# Substitutions in a nanobody against a Haloarcula protein

The target is the halobacterial output domain-containing protein from Haloarcula.

Target sequence: MMDNTTEHTGTVQNSETIKTAIKRVIANLEGCPASKLGTLSHCVNITNLNDIVSSNPTPDEKAQSVLFSYCGYEVVVYCDRTIEVTA

Starting nanobody, numbered sequentially along its chain: QVQLVESGGGSVQAGGSLRLSCAASGNTSSLILMGWFRQGPGKEREGVASISRKGGRTYYTDSVKGRFTISQDNAKNTIYLQMNSLKPEDTAMYFCAGATNLFGHSLKPEKFNYWGRGTQVTVSS

Co-folded model of the target and the binder:
Amino acid sequence: MMDNTTEHTGTVQNSETIKTAIKRVIANLEGCPASKLGTLSHCVNITNLNDIVSSNPTPDEKAQSVLFSYCGYEVVVYCDRTIEVTA
Amino acid sequence: QVQLVESGGGSVQAGGSLRLSCAASGNTSSLILMGWFRQGPGKEREGVASISRKGGRTYYTDSVKGRFTISQDNAKNTIYLQMNSLKPEDTAMYFCAGATNLFGHSLKPEKFNYWGRGTQVTVSS
Repeated sequence: MMDNTTEHTGTVQNSETIKTAIKRVIANLEGCPASKLGTLSHCVNITNLNDIVSSNPTPDEKAQSVLFSYCGYEVVVYCDRTIEVTA
Repeated sequence: QVQLVESGGGSVQAGGSLRLSCAASGNTSSLILMGWFRQGPGKEREGVASISRKGGRTYYTDSVKGRFTISQDNAKNTIYLQMNSLKPEDTAMYFCAGATNLFGHSLKPEKFNYWGRGTQVTVSS
């Protein structure tokens, strides 16, 4: 019996951009190369994504996130570079 | 365009409970976040709780944590706010709100695109 709602967590690695990290996490879930995924900038403002990831968030900044739909998934990006994805 | 309709408001004694409902209609597939806001007499509208549509991620303002619970029934395009241990300071007009995306705090009113007309909650001492 499979769960129809599944949450996955990833982290933006030090050597990768937020865009690359999101595509990597989703590509792993889809079982395909990241090049097969749709264009991320059609679903979310890339500048907003870059702005939200911070190495030293204040308490107010820790409450902030970017939430959007991509490839049929709900994606949340937090200031601590955490990516949460729900199918 | 999305329409939001609240219900379940009313008057209750301190320590009591109420359950608010908000039904969404129209282009509801565009919503990714829904929430509850409130505005008390002479006060600014403040966020109370919000919930993400697919993941069910919940966010609460500190003053209601442990007392209020937001939930959803996506089959009915409806969110709920269970309000327990009500206090006179919870008296306010409660508004349902929806957003198509989020950048920032999930409880800031300027981040929400759609609003209901509100339902009054009055808590007497």

Every structure and outcome here comes from computation rather than measurement.

1. Could you tell me whether Y59->S with N101->V weakens or strengthens the predicted grip, given that the binder's Y59 and N101 only graze target Y78 and L67, respectively? It strengthens it, and this variant becomes the running best. S59 makes no lasting contact, while V101 rests against target F68. Elsewhere, binder R53 and H105 gain hydrogen bonds to target E74 and D60, and binder F103 leaves target D51. The new nonpolar contact may help, but neither substitution can be credited alone.

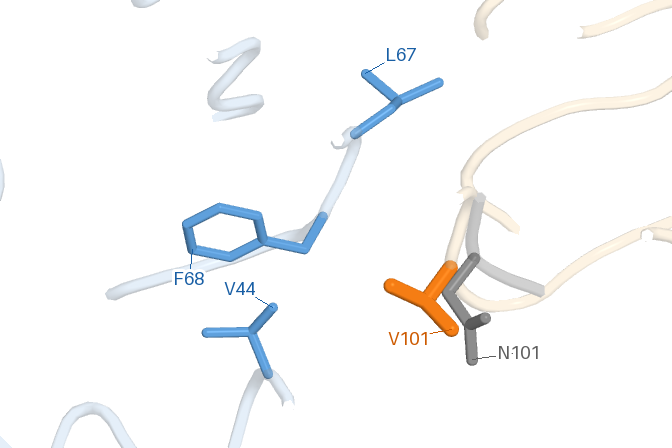
N101->V near target V44, L67 and F68, with the old side chain gray, the new one orange and target residues blue. Each close-up shows one of several predicted models, with close polar atoms joined by dashes; the text goes by what most predictions agree on, which may be fewer bonds.

2. Binder I32 lies against target L67, F68, S69 and E74, and binder F103 against N48, I52 and V66. True or false: I32->K with F103->N binds less tightly than the running best? True, predicted binding is far weaker. No reliable pose emerges, plausibly because a charge and a small amide cover these largely nonpolar patches poorly.

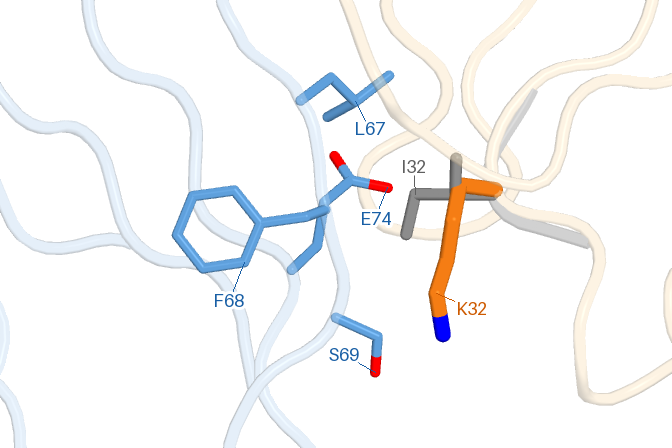
I32->K, overlaid on the earlier pose, near target L67, F68, S69 and E74.

3. Binder K54 hydrogen-bonds to target G72 and E74 and touches A87, while binder G104 pairs backbone to backbone with target S65. Does binding drop with K54->A and G104->N? Yes, it is predicted to drop steeply, with no dependable placement. Alanine lacks lysine's reach, and asparagine may not fit where glycine approaches the target strand.

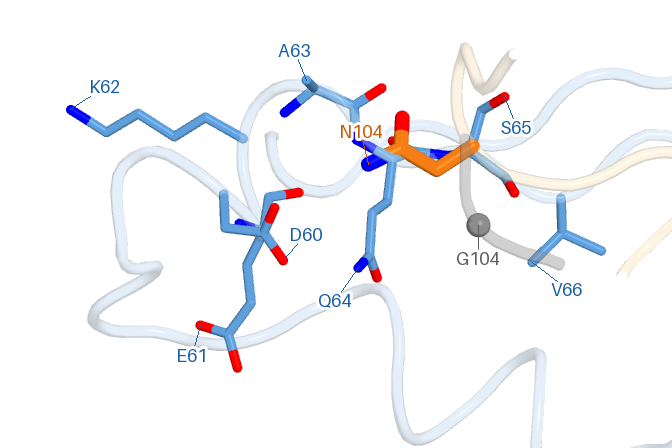
G104->N, overlaid on the earlier pose, near target D60 through V66.

4. Would ordering I32->V with H105->K give me a better binder, when I32 covers the target strand around F68 and H105 bonds to target D60 and touches A63 and Q64? No, a far worse one is expected. The pose is too uncertain for contacts to explain why, although valine may be too short to fill isoleucine's place.

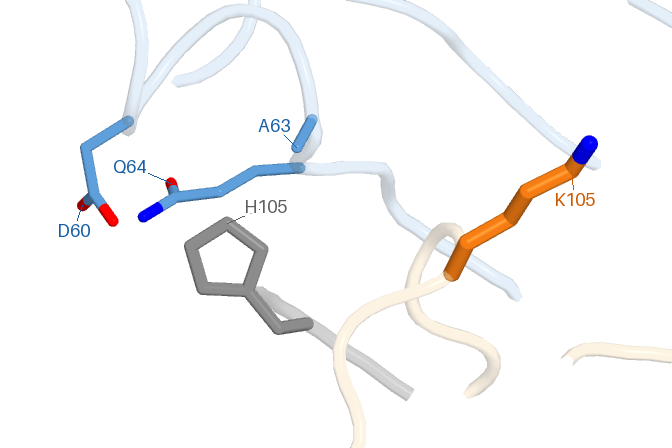
H105->K, overlaid on the earlier pose, near target D60, A63 and Q64.

5. Does I32->V with G104->P weaken or strengthen the grip, given binder I32's packing around target F68 and G104's backbone bond to target S65? It greatly weakens the modelled grip, leaving no trustworthy pose. Proline has no backbone amide hydrogen and restricts the loop's shape, so it may disrupt strand pairing, though valine could share the blame.

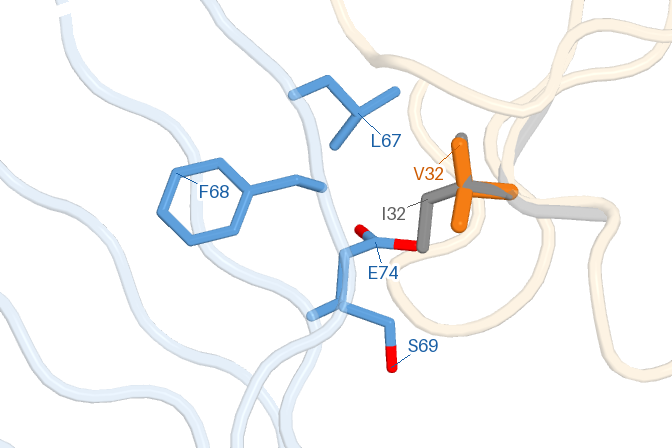
I32->V, overlaid on the earlier pose, near target L67, F68, S69 and E74.

6. Binder L33 leans on target L67, along the same strand where binder G104 bonds to S65. True or false: L33->I with G104->R binds less tightly than the running best? True, and by a wide predicted margin. The nanobody finds no convincing position. Arginine may crowd the strand, and isoleucine's branch near the backbone may alter the packing.

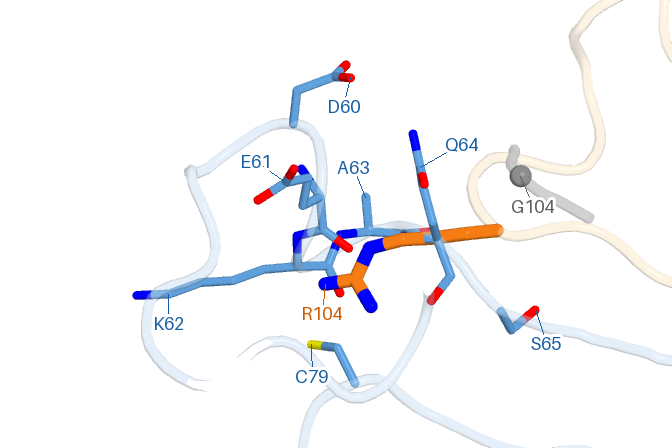
G104->R, overlaid on the earlier pose, near target D60 through S65 and C79.

7. Binder F103 touches target N48, I52 and V66, while binder H105 engages D60, A63 and Q64. Judge F103->Y with H105->N: does binding drop? No, predicted binding climbs, and both substitutions join the running best. Y103 contacts target V44, N45, N48 and V66 and hydrogen-bonds to the N45 backbone. N105 gives up the bonds to target D60, and binder V101 leaves target F68. Tyrosine keeps an aromatic ring while adding a hydroxyl, which may outweigh those losses, but its effect is not isolated.

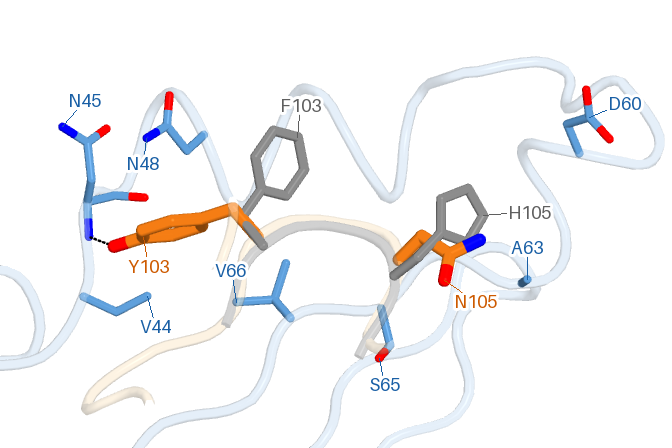
F103->Y and H105->N near target V44, N45, N48, D60, A63 and V66.

8. Binder K54 bonds to target G72 and E74, and binder Y103 to the target's N45 backbone. Would you say K54->L with Y103->F weakens or strengthens the grip? It weakens the computed grip sharply, and no pose is secure. Both substitutions remove side-chain hydrogen-bonding groups. Since earlier designs accommodate phenylalanine, suspicion leans toward the loss of lysine.

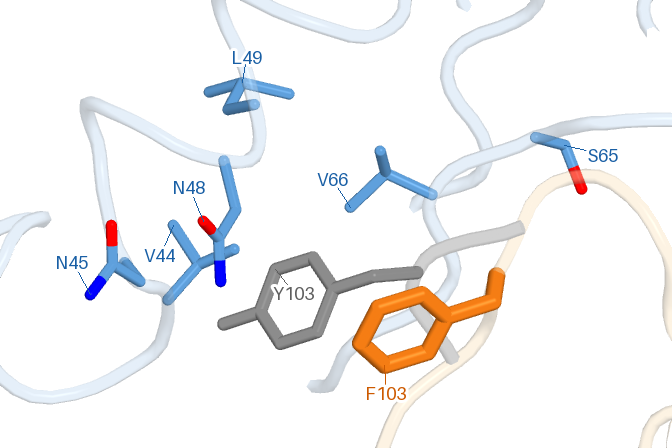
Y103->F, overlaid on the earlier pose, near target V44, N45, N48 and V66.

9. Binder G55 bonds through its backbone to target E74, while binder L102 both pairs with and presses against target L67. True or false: G55->T with L102->V binds less tightly? True, much less tightly in the prediction, with no reliable arrangement. Both new side chains branch close to the backbone, which may disfavor the loop shapes those bonds require.

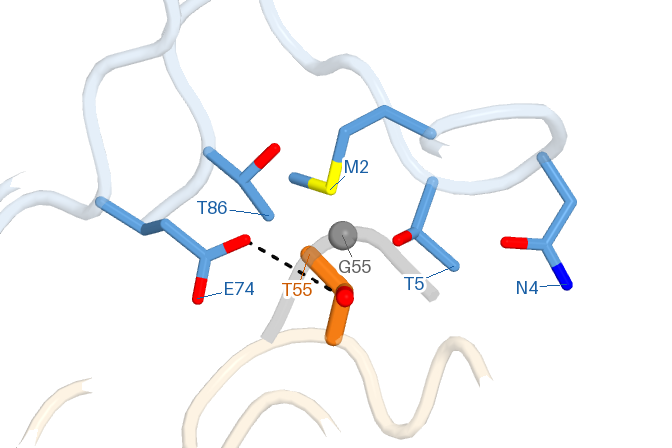
G55->T near target M2, N4, T5, E74 and T86.

10. Does binding drop with L33->M and K54->R, where binder L33 touches target L67 and binder K54 meets G72, E74 and A87? Yes, predicted binding falls a long way. M33 still touches target L67, and R54 keeps the hydrogen bonds but loses target A87. Binder R53 also loses its bond to E74, and binder L102 its packing against L67, although binder V101 regains F68. Even these conservative changes seem to unsettle their neighbors.

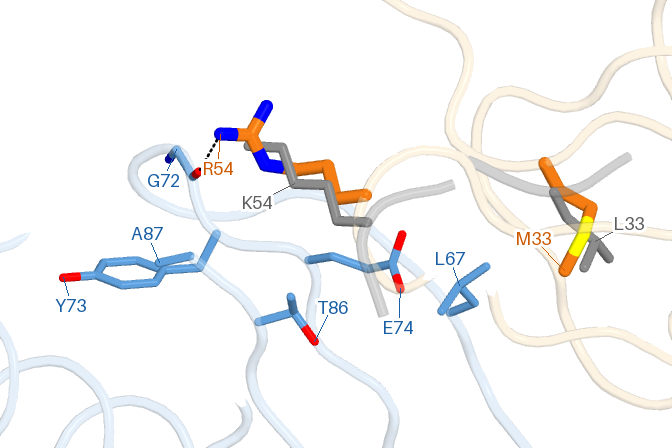
K54->R and L33->M near target L67, G72, E74 and A87.

11. Binder I32 spans target L67 to S69 and touches E74, to which binder S52 hydrogen-bonds. Would ordering I32->Y with S52->N give me a better binder? No, the prediction is far worse, and the placement is unresolved. Both replacements are larger, so crowding near target E74 is a reasonable guess.

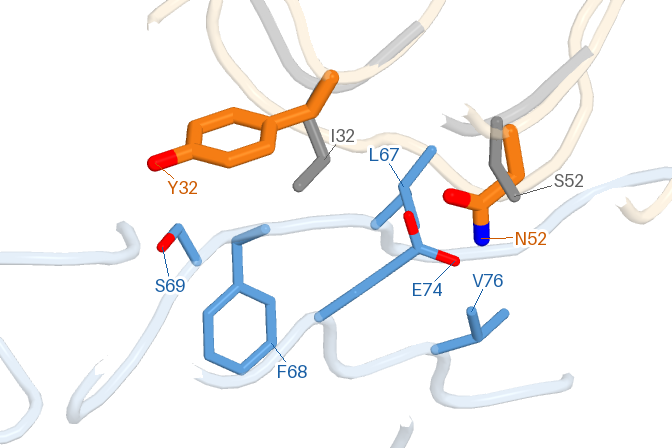
I32->Y and S52->N, overlaid on the earlier pose, near target L67, F68, S69, E74 and V76.

12. With binder L33 against target L67 and binder Y103 among V44, N45, N48 and V66, does L33->Y plus Y103->A weaken or strengthen the grip? It weakens the predicted grip severely. No credible pose remains. Alanine probably leaves the ring's site empty, while tyrosine may be too bulky at binder position 33.

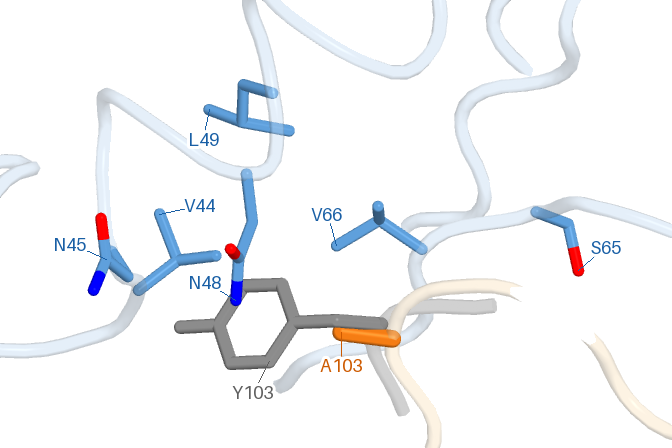
Y103->A near target V44, N45, N48, L49, S65 and V66.

13. Binder S52 and G104 hydrogen-bond to target E74 and S65, respectively. True or false: S52->N with G104->N binds less tightly than the running best? True, modelled binding is far weaker. The nanobody docks differently, with N52 bonding to target N48 and N104 to the target's C43 backbone. These new partners suggest that the original fit cannot accommodate one or both asparagines.

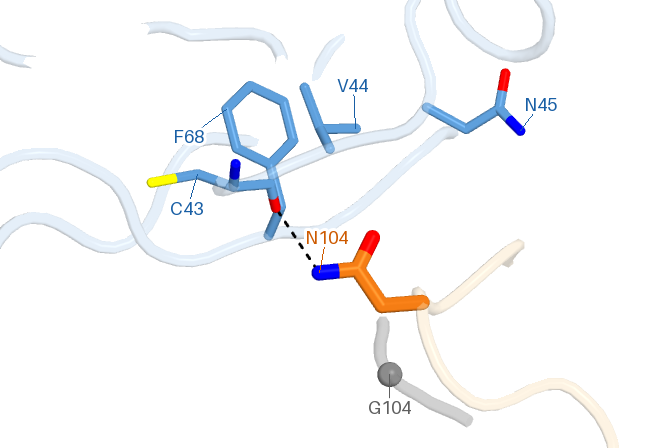
G104->N near target C43, V44, N45 and F68, with the earlier binder laid onto the variant's pose.

14. Binder R53 bonds through its backbone to target E74, and binder L102 lies paired with target L67. Judge R53->F with L102->F: does binding drop? Yes, the predicted drop is large. F102 preserves leucine's contacts, but F53 only brushes target E74. Binder Y103 gains target I52 while losing V44 and N45, hydrogen bond included. The added rings may shift both loops.

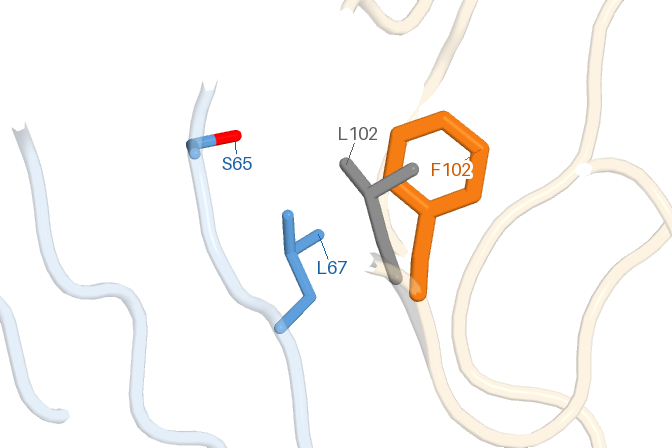
L102->F near target S65 and L67.

15. Would Y103->P with G104->A give me a better binder, replacing the ring beside target N45 and V66 and the glycine paired with target S65? No, a much worse one is predicted, without a settled pose. Losing the aromatic ring while stiffening the loop probably spoils its fit along the strand.

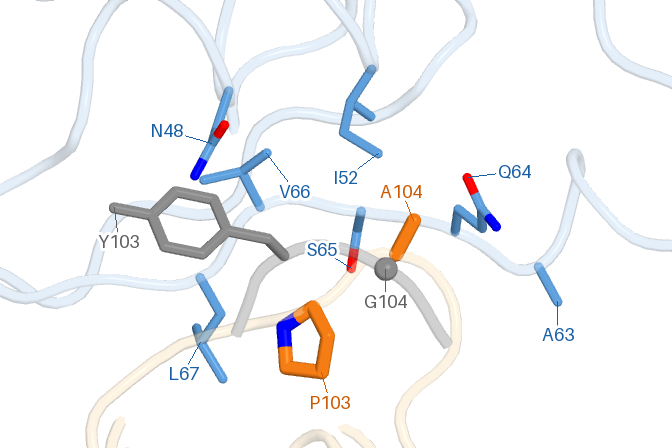
Y103->P and G104->A, overlaid on the earlier pose, near target N48, I52, S65 and V66.

16. Binder R53 makes a backbone bond to target E74, whereas binder N105 merely skims A63 and Q64. Does R53->K with N105->I weaken or strengthen the grip? It greatly weakens the predicted grip, and the pose becomes uncertain. The contacts do not explain so large a loss.

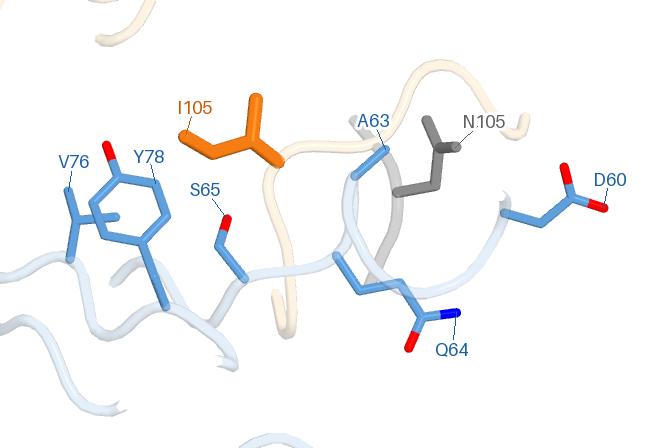
N105->I, overlaid on the earlier pose, near target D60, A63, Q64 and Y78.

The best design overall is variant 7, which carries Y59->S, N101->V, F103->Y and H105->N. Its interface is confidently modelled, and it is predicted to bind far better than the start.

Final sequence: QVQLVESGGGSVQAGGSLRLSCAASGNTSSLILMGWFRQGPGKEREGVASISRKGGRTSYTDSVKGRFTISQDNAKNTIYLQMNSLKPEDTAMYFCAGATVLYGNSLKPEKFNYWGRGTQVTVSS

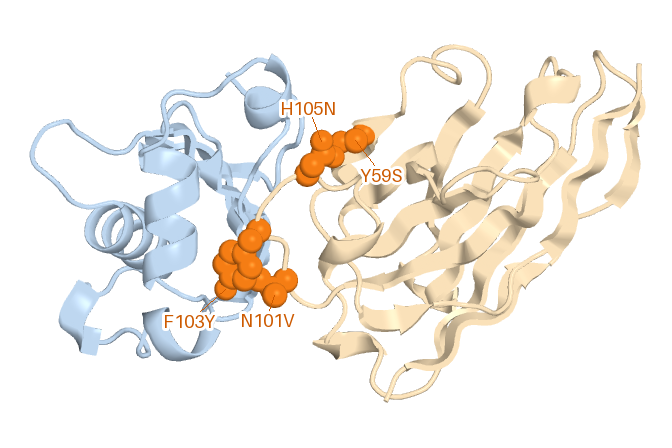
The whole final complex, with the target pale blue, the binder pale orange and side chains that differ from the start as orange spheres.

What does this target want from a binder? The predictions favor a CDR3 loop that pairs its backbone with target S65 and L67, using leucine at binder position 102 and glycine at 104. Between them they favor an aromatic ring, with Y103 in the best design also bonding to the target's N45 backbone. Medium-sized nonpolar side chains, binder I32 and L33, cover target L67.

Around target E74, the predictions favor a small hydroxyl side chain at binder S52 and backbone hydrogen bonds from R53, K54 and G55, with the lysine also reaching target G72 and A87. Binder R57, never varied, offers a positive charge to target E7 and E84.

They disfavor replacing the binder's glycines at 55 and 104, removing the aromatic ring at 103, exchanging residues 52 to 54, or reshaping the side chains at 32, 33 and 102, even conservatively. Because all substitutions come in pairs, each preference at a single position remains an inference.